# An antibody Fv against an actinomycete glutathione S-transferase

The site on this glutathione S-transferase from Actinomycetes posed a mixed chemical problem: glutamates and arginines lay among phenylalanines, histidines and prolines. A binder had to cover the nonpolar surfaces while compensating charged groups for the water they lost.

Target sequence: MSPHRLFHLVPEAGWRGTGEAYAPDSLRTEGFVHLSTAAQVAGTAGRFFADVDDLLVLHVEVPTDDPHLRWEPAEGPRGTDDFPHYHRALPRHYVVATSRWRSGADRLGRES

Starting Fv: VH: QITLKESGPTLVKPTQTLTLTCTFSDFSVSSGRLSFSWIRQPPGKALEWLASIYYNNKKYYNPSLKSRLTVTKDTSKNQVVLTMTNMDPVDTATYYCARQVLFRLLYWGQGTLVTVSS VL: DIQMTQSPSSLSTSVGDRVTITCRASQDIKIHVAWYQQKPGKAPKLLIYDANFPFSGVASRFSGSGSGTDFTFTISSLQPEDVATYFCQQGKTQSITFGQGTKLEIK

Folding the sequences together gives this model.
Amino acid sequence: MSPHRLFHLVPEAGWRGTGEAYAPDSLRTEGFVHLSTAAQVAGTAGRFFADVDDLLVLHVEVPTDDPHLRWEPAEGPRGTDDFPHYHRALPRHYVVATSRWRSGADRLGRES
Amino acid sequence: QITLKESGPTLVKPTQTLTLTCTFSDFSVSSGRLSFSWIRQPPGKALEWLASIYYNNKKYYNPSLKSRLTVTKDTSKNQVVLTMTNMDPVDTATYYCARQVLFRLLYWGQGTLVTVSS
Amino acid sequence: DIQMTQSPSSLSTSVGDRVTITCRASQDIKIHVAWYQQKPGKAPKLLIYDANFPFSGVASRFSGSGSGTDFTFTISSLQPEDVATYFCQQGKTQSITFGQGTKLEIK
């Protein structure tokens, strides 16, 4: 089975580090790492990161059977929607690519 | 670390409007993701959710109380405010504010007892 | 609204005993139940969410299970500090509802 392809938005300064796991502040303050589907990521960028100049998109592949990935109902723009959350520090090897968030173009930041 | 503290009157007369303020502090929370709830508990009884205010300023109210409730948020003052009109002795309860993440309540204030009597 | 029916309403048992509390939702909430502990005179604390996932710092004797409409909260070996009222809560929708609570005492 193919792993889930998900996305994480982070200011560039927040992605630095060489450890085996990535633990953003949300892990401590909310209990999980925020992830987005391709359909969700633009909305998240606009709601939470509109003022960030150097916003990275982490491309994350999570195994389909990883028990720390949970799809949880949350308030979204059109009511309740399910969002993917990782309930531990995210293994850095799950991050398979990075790109820059760009307005008005490929918002996933895929570069050829 | 997130902290929350409820403040407001502890004694209210019947028919009056109750205004409660929740003051929160959390300098390590991601910008723009702050959602909160108000919950009450009559002495010795169950918890009753009153209202939620989300990071995008959407508001939801307990349907049985909706006509009496208003919730607002001022993030510049670190405050969430609940207003409840036409108070009655049956509304005597401890009132809590809580930091809401998704539909769960991760961190609660200590609560403030509001007594409604003549 | 989704109603949560909790049982028993009270329970008295001995230190070291296994404690089981149940909660039934009026409709399918998948795994989206949370469990709270409220010690006398204190605010509730979140223990378990998504039916079986422990919140940060929660002792391993606390656990949960279930899906759909039927959920169970368990204390594997009751400790004196576990004297509290326990509440379930549906966490599937924005209209939050709680069970009536289970008051746990030690004999």
């Amino acid at each position: 089975m193919s792993p889930h392809r998900l996305f994480h938005l982070v200011p560039e300064a927040g992605w630095r580090g060489t450890g085996e796991a990535y633990a953003p502040d949300s892990l401590r303050t909310e209990g999980f790492v925020h992830l987005s589907t391709a359909a969700q990521v633009a909305g998240t960028a606009g709601r939470f990161f509109a003022d960030v100049d150097d916003l990275l998109v982490l491309h994350v592949e999570v195994p389909t059977d990883d028990p720390h990935l949970r799809w949880e109902p949350a308030e979204g723009p059109r009511g309740t929607d399910d969002f993917p959350h990782y309930h531990r520090a995210l293994p850095r090897h799950y991050v398979v690519a990075t790109s820059r968030w760009r307005s008005g173009a490929d918002r996933l930041g895929r570069e050829s | 670390q997130i902290t929350l503290k409820e403040s407001g009157p502890t004694l209210v007369k019947p028919t009056q409007t109750l205004t409660l303020t929740c003051t929160f502090s959390d300098f390590s929370v991601s910008s723009g993701r702050l959602s909160f709830s108000w919950i009450r508990q009559p002495p010795g009884k169950a918890l009753e959710w009153l209202a939620s205010i989300y990071y995008n300023n959407k508001k939801y109210y307990n349907p049985s109380l909706k006509s009496r409730l208003t919730v607002t948020k001022d993030t510049s003052k670190n405050q969430v405010v609940l207003t409840m009109t036409n108070m009655d002795p049956v509304d005597t309860a401890t009132y809590y504010c809580a930091r809401q993440v998704l539909f769960r309540l991760l961190y609660w204030g200590q609560g403030t007892l509001v007594t409604v009597s003549s | 609204d989704i109603q949560m029916t909790q049982s028993p309403s009270s329970l008295s048992t001995s230190v070291g005993d296994r404690v089981t509390i149940t909660c039934r939702a009026s409709q399918d909430i998948k795994i989206h139940v949370a469990w709270y502990q409220q010690k006398p005179g204190k605010a509730p604390k979140l223990l378990i969410y998504d039916a079986n996932f422990p919140f940060s710092g929660v002792a391993s004797r606390f656990s949960g299970s279930g899906s759909g409409t039927d959920f169970t909260f368990t204390i594997s070996s009751l400790q004196p500090e576990d004297v509290a009222t326990y509440f379930c809560q549906q966490g599937k929708t924005q209209s939050i509802t709680f069970g009536q609570g289970t008051k746990l005492e030690i004999k």

All structures and effects on binding were computed, not measured. Each design was compared with the parent sequence, meaning the best one up to that point. Binder residues are marked heavy or light, and all others belong to the target. Numbering is sequential along each chain and follows no antibody scheme.

## The heavy-chain loops and the periphery

The first design combined heavy p.Arg33Ile + heavy p.Leu102His. Heavy Arg33 had hydrogen-bonded to His34 and rested against it and Phe48, while heavy Leu102 had touched Phe32, Glu72 and His85. The pair was predicted to make a poorer binder. No reliable pose emerged, and neither substitution could be blamed alone.

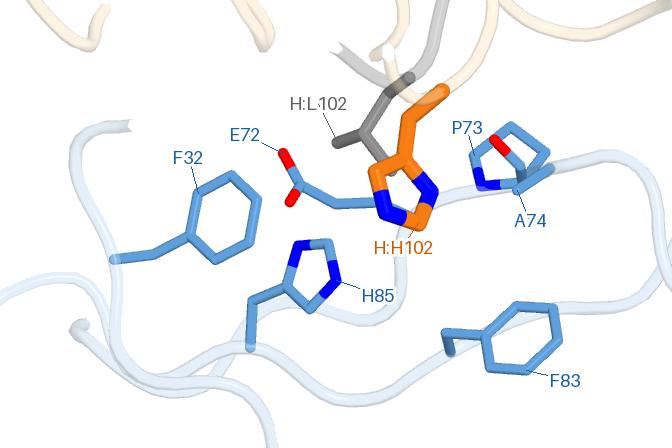
Heavy p.Leu102His, with the old side chain gray, the new one orange, and target residues including Phe32, Glu72 and His85 blue. These views use one predicted model apiece and draw its polar contacts as dashes; the text counts only contacts that most of the models share.

Heavy p.Tyr60Phe removed the hydroxyl from a residue that had hydrogen-bonded to Glu75 and lain against it. The modelled interface was more stable, and this became the parent sequence. The phenylalanine made no lasting target contact, so the contacts did not explain the gain.

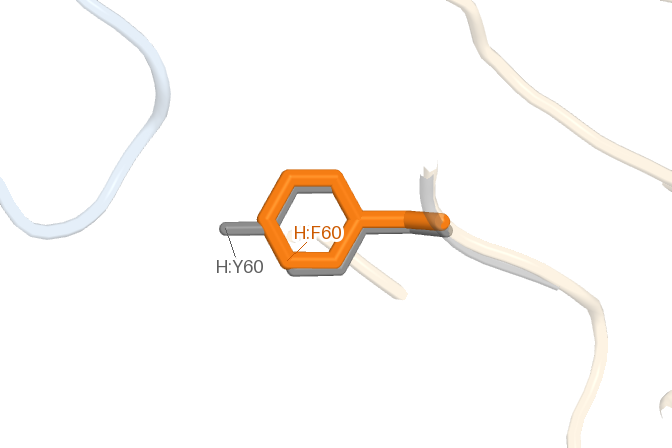
Heavy p.Tyr60Phe, with the old binder laid onto the new pose and no target residue close enough to draw.

Heavy p.Tyr54Trp + heavy p.Leu102Asp replaced a tyrosine touching Gly76 and a leucine now against Glu72 and Pro73. The design showed a large loss of predicted affinity and could not be placed with confidence. An aspartate near Glu72 may have been repelled, although the tryptophan could also have contributed.

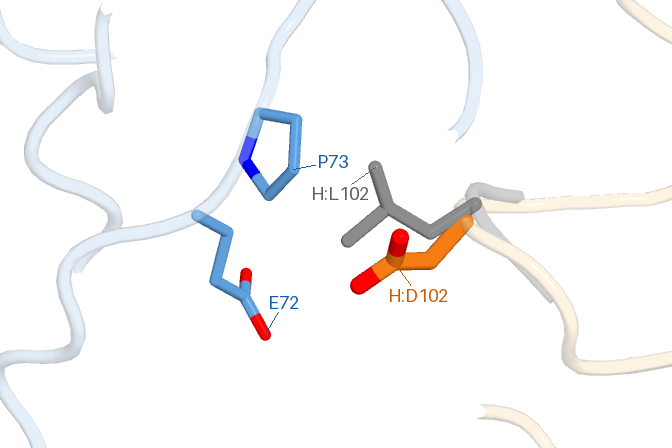
Heavy p.Leu102Asp laid onto the earlier design's pose, beside Glu72 and Pro73.

In heavy p.Arg33Met + light p.Pro54Trp, the outgoing arginine had contacted Glu30, His34 and Phe48, and the proline's backbone had hydrogen-bonded to Arg88. The computed grip was far looser. The binding geometry was uncertain, leaving the cause unresolved.

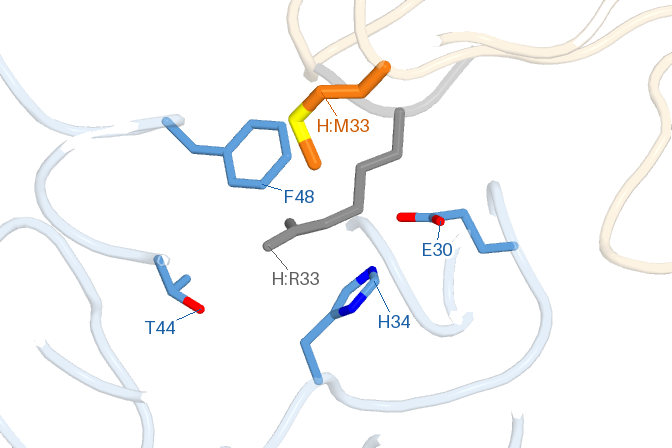
Heavy p.Arg33Met among Glu30, His34, Thr44 and Phe48.

Heavy p.Gly32Trp + light p.Gln94Lys changed a glycine that grazed Phe48 and a glutamine with no steady partner. Predicted binding was about unchanged, and the parent sequence stayed. The tryptophan reached Phe48 and the lysine Pro77, but these contacts apparently added little.

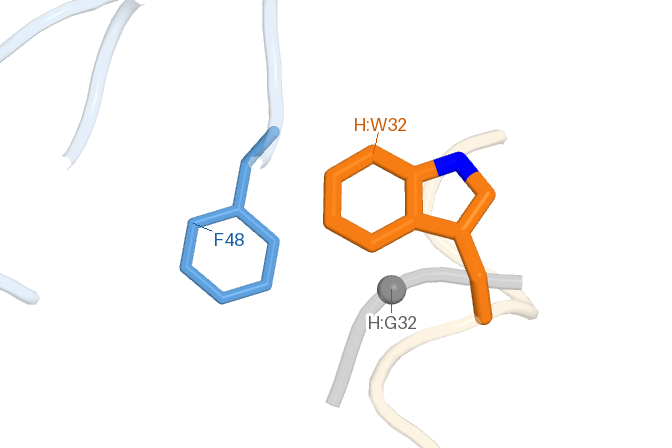
Heavy p.Gly32Trp next to Phe48.

Heavy p.Leu102Arg altered only the leucine against Glu72 and Pro73. The modelled interface was less stable, with no dependable pose. Despite the nearby glutamate, a long, charged side chain seemed unsuitable, perhaps because of crowding or the cost of shedding water.

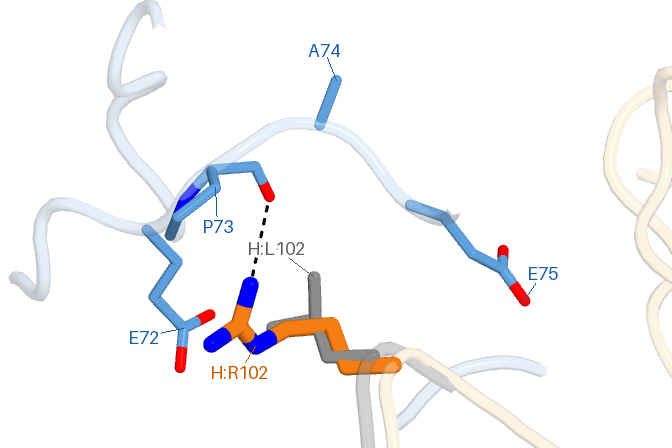
Heavy p.Leu102Arg beside Glu72, Pro73, Ala74 and Glu75.

Heavy p.Asp26Tyr + heavy p.Arg33Met replaced an aspartate salt-bridged to Arg28 and the arginine lying on Glu30, His34 and Phe48. Predicted affinity fell. Losing either set of contacts could have mattered, but the complex was too uncertain to tell.

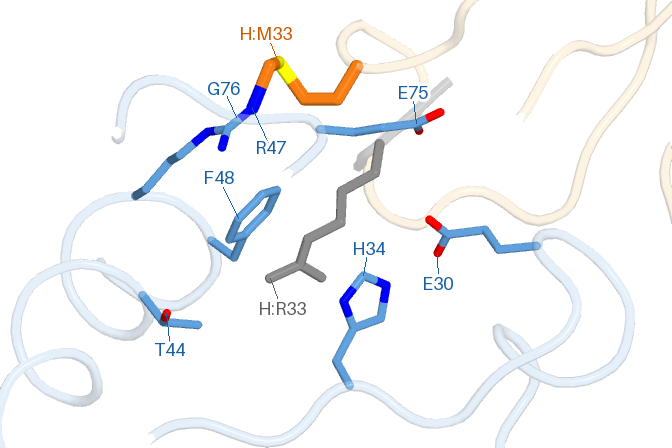
Heavy p.Arg33Met with surrounding residues including Glu30, His34, Arg47 and Phe48.

## Around Glu75 and Arg70

Heavy p.Tyr55Trp enlarged a ring that touched Phe48 and Glu75. The computed grip was no tighter or looser, and the substitution was not kept. Tryptophan retained both contacts and added Arg47, while heavy Asn56 gained a hydrogen bond to Glu75. Either aromatic residue appeared to serve.

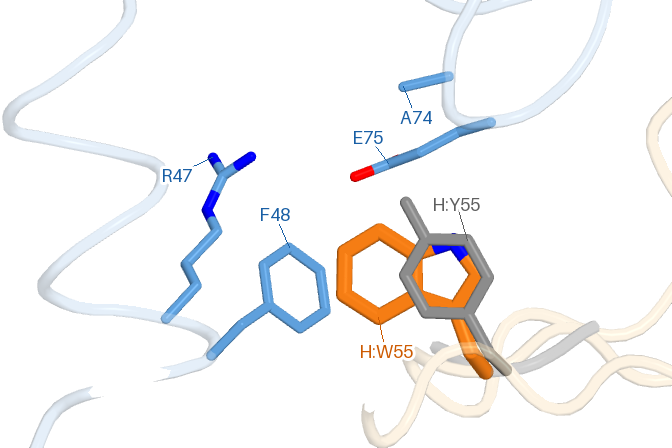
Heavy p.Tyr55Trp near Arg47, Phe48, Ala74 and Glu75.

Heavy p.Lys58Arg + light p.Phe53Leu exchanged a lysine then lacking a stable contact and a phenylalanine spanning His68, Arg70, His87 and Arg88. The result was predicted to be a better binder and became the parent sequence. The arginine formed a salt bridge with Glu75 and a hydrogen bond to the Gly76 backbone; the leucine kept Arg70 and His87, and heavy Ile2 left Thr29. Arginine's ability to bond in several directions plausibly helped, though neither substitution was tested alone.

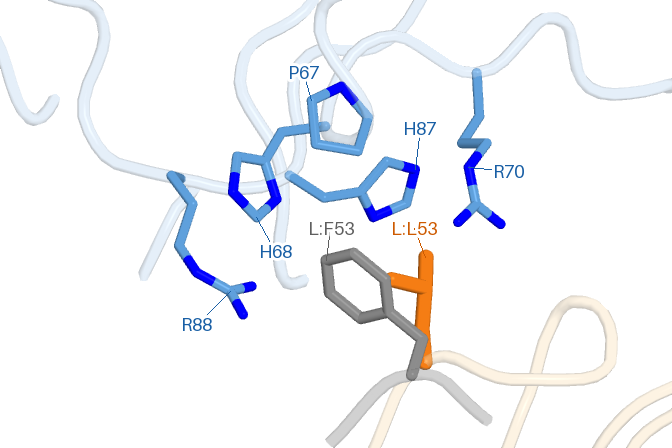
Light p.Phe53Leu facing Pro67, His68, Arg70, His87 and Arg88.

Heavy p.Tyr54Leu replaced a ring resting on Glu75. The modelled interface was about as stable as before, so the parent sequence was retained. Leucine made the same contact, suggesting that it did not require an aromatic ring.

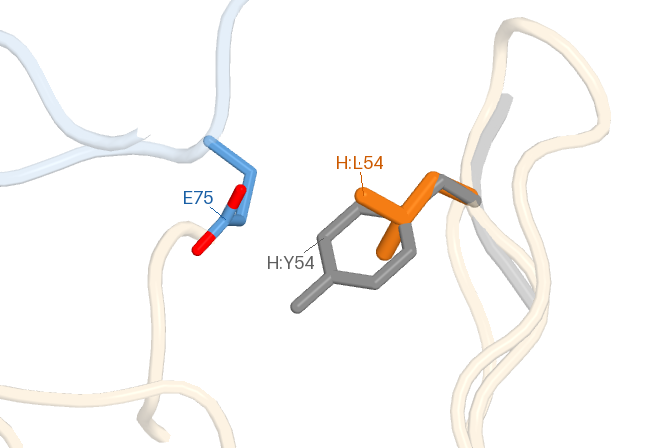
Heavy p.Tyr54Leu beside Glu75.

## The Glu72 strand and the His34–Phe48 patch

Light p.His32Met put a flexible side chain where histidine had met Glu72 and Pro73. The design lost predicted affinity. Methionine found no consistent partner, and heavy Tyr54 came off Glu75, although heavy Ile2 reached Arg28 and Thr29.

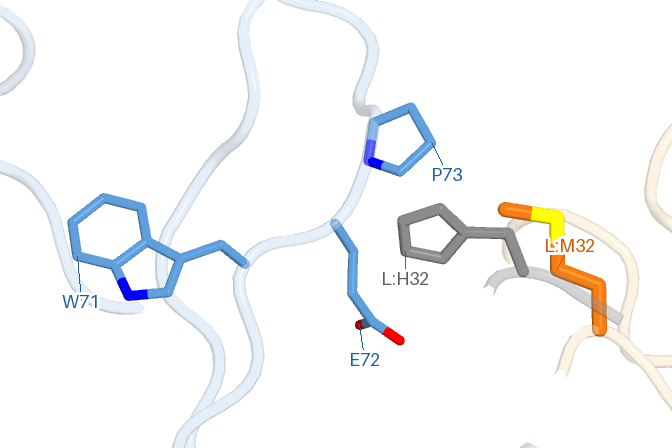
Light p.His32Met near Trp71, Glu72 and Pro73.

Light p.His32Tyr placed a larger ring at the same contact with Glu72 and Pro73. The computed grip was looser. Tyrosine also failed to settle on the target, and heavy Tyr54 again lost Glu75 while heavy Ile2 gained Thr29. Both designs suggested that the compact, polar histidine fitted this strand better.

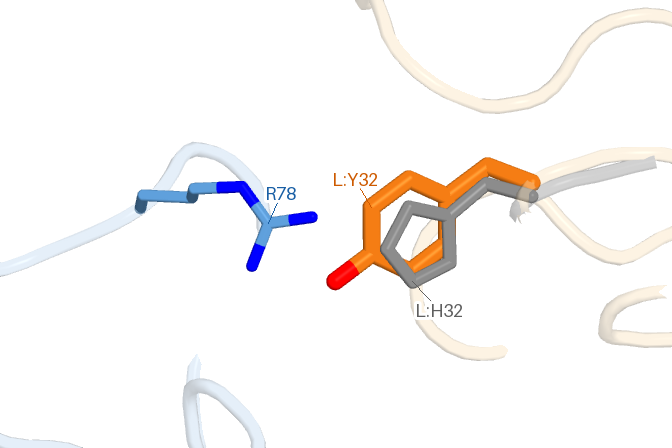
Light p.His32Tyr with Arg78, the old binder laid onto the new pose.

Heavy p.Arg33Leu changed only the arginine covering His34 and Phe48. It was predicted to leave a poorer binder. Leucine held neither contact, probably because it lacked arginine's reach and flat, polar end group, which can stack on aromatic rings.

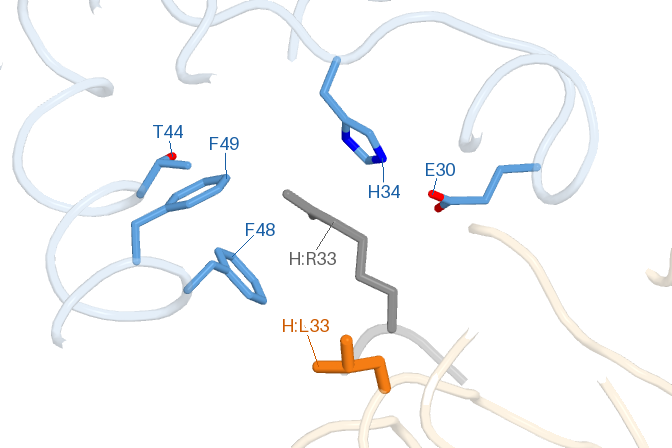
Heavy p.Arg33Leu among Glu30, His34, Thr44, Phe48 and Phe49.

Heavy p.Phe60Tyr + light p.Asp50Gln restored the hydroxyl to a ring now touching Glu75 and replaced an aspartate that sat near the like-charged Glu72, its backbone hydrogen-bonded to Arg70. The modelled interface was more stable, and both substitutions entered the parent sequence. Tyrosine regained its hydrogen bond to Glu75, while glutamine kept the backbone bond and settled against Glu72. Relief of charge repulsion was a likely reason, especially as phenylalanine had earlier outranked tyrosine, but the two effects were not separated.

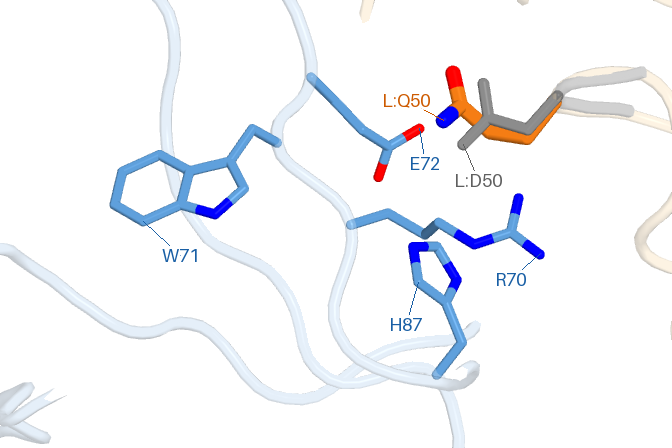
Light p.Asp50Gln beside Arg70, Trp71, Glu72 and His87.

Heavy p.Arg33Leu + heavy p.Tyr55Glu replaced neighbours of Phe48, of which the arginine had also touched and hydrogen-bonded to His34. Predicted affinity dropped. Leucine only brushed Phe48, glutamate engaged nothing steadily, and heavy Leu102 and heavy Phe103 lost some of their packing. New hydrogen bonds, from heavy Tyr107 to the Arg28 backbone and from light Gln50 to Glu72, apparently did not compensate.

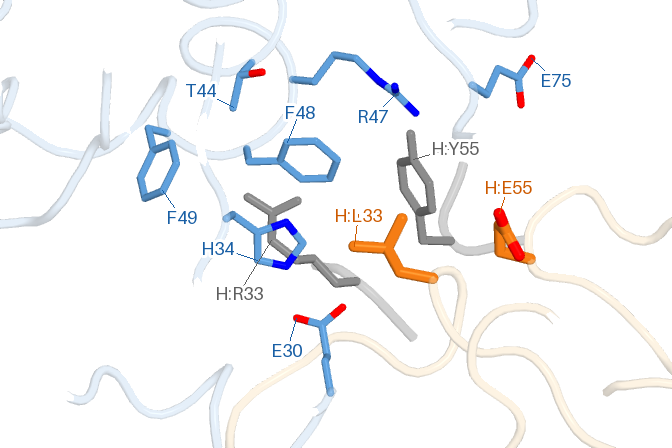
Heavy p.Arg33Leu + heavy p.Tyr55Glu near residues including His34, Phe48 and Glu75.

Heavy p.Arg33Tyr + light p.Leu53Ile exchanged that same arginine at His34 and Phe48, along with the leucine against Arg70 and His87. The computed grip was much looser. Tyrosine touched Phe48 but not His34; isoleucine kept the leucine's partners, yet light Gln50 lost its backbone bond to Arg70. Either substitution could have been responsible.

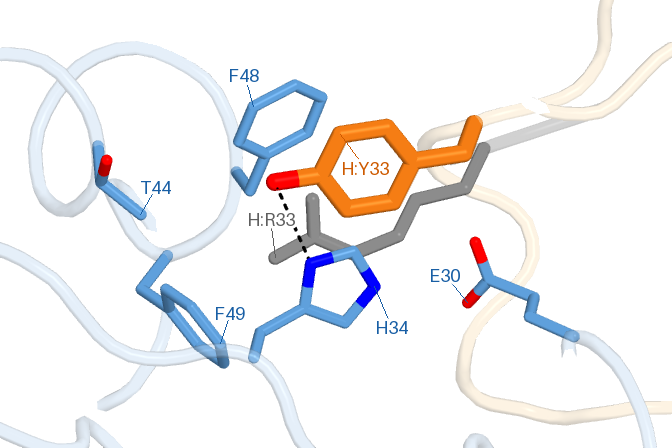
Heavy p.Arg33Tyr surrounded by Glu30, His34, Thr44, Phe48 and Phe49.

## Around Ala74, Glu75 and His87

Heavy p.Leu102Ala shortened a side chain then contacting Phe32, Glu72, Ala74 and His85. This was predicted to give a better binder and became the parent sequence. Alanine merely grazed Pro73 and Ala74, but heavy Tyr55 gained packing against Arg47 and Glu75 and a backbone hydrogen bond to Arg47. A small residue may have let the neighbouring loop seat more closely, consistent with the poorer designs carrying histidine, aspartate or arginine here.

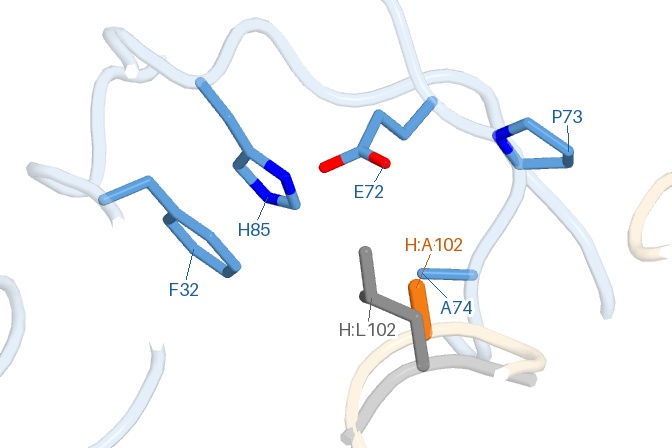
Heavy p.Leu102Ala among Phe32, Glu72, Pro73, Ala74 and His85.

Heavy p.Tyr54Asp + light p.Tyr49Ser removed a ring lying on Glu75 and a framework tyrosine that both touched and hydrogen-bonded to His87. The modelled interface was far less stable. Aspartate scarcely reached Glu75, serine lost His87, and heavy Tyr55 gave up its hold on Glu75 and its bond to Arg47. Repulsion from Glu75 and the uncovering of His87 were both plausible causes.

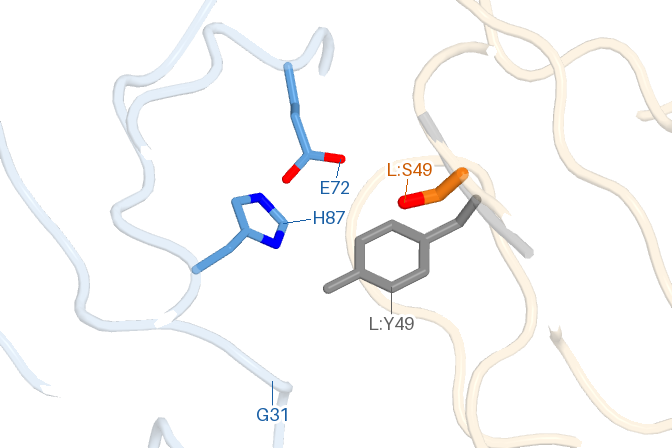
Light p.Tyr49Ser near Gly31, Glu72 and His87.

## The whole interface

The best design was the one that added heavy p.Leu102Ala. Relative to the start, it carried heavy p.Lys58Arg + heavy p.Leu102Ala + light p.Asp50Gln + light p.Phe53Leu, with heavy Tyr60 restored. Its predicted binding was far better than the start's, and its interface was modelled with confidence.

Best sequence: VH: QITLKESGPTLVKPTQTLTLTCTFSDFSVSSGRLSFSWIRQPPGKALEWLASIYYNNRKYYNPSLKSRLTVTKDTSKNQVVLTMTNMDPVDTATYYCARQVAFRLLYWGQGTLVTVSS VL: DIQMTQSPSSLSTSVGDRVTITCRASQDIKIHVAWYQQKPGKAPKLLIYQANLPFSGVASRFSGSGSGTDFTFTISSLQPEDVATYFCQQGKTQSITFGQGTKLEIK

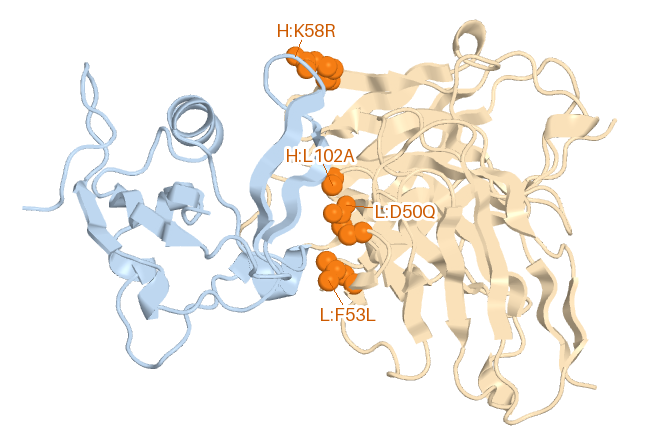
The final complex, with the target pale blue, the binder pale orange, and side chains that differ from the start as orange spheres.

The predictions favored arginine at heavy 33 for His34 and Phe48, with an aromatic residue at heavy 55 sharing Phe48. Around Glu75, the best design offered hydrogen-bond donors at heavy Asn56, heavy Arg58 and heavy Tyr60, although the value of that hydroxyl remained unsettled. Tyrosine or leucine served at heavy 54.

Along the Glu72 strand, the predictions favored a small, nonpolar residue at heavy 102, histidine at light 32 and, from a paired substitution, neutral glutamine at light 50. Light Tyr49 and light Leu53 covered His87, with the leucine also on Arg70. The modelled interface also included contacts that were never varied: salt bridges from heavy Arg99 to Glu30 and heavy Arg104 to Glu72, and nonpolar packing by heavy Val101, heavy Phe103 and heavy Leu106.

The predictions argued against replacing heavy Arg33 or light His32, and against bulky polar or charged residues at heavy 102. On the weaker evidence of paired substitutions, they also disfavored shortening light Tyr49 or placing acidic side chains near Glu72 and Glu75.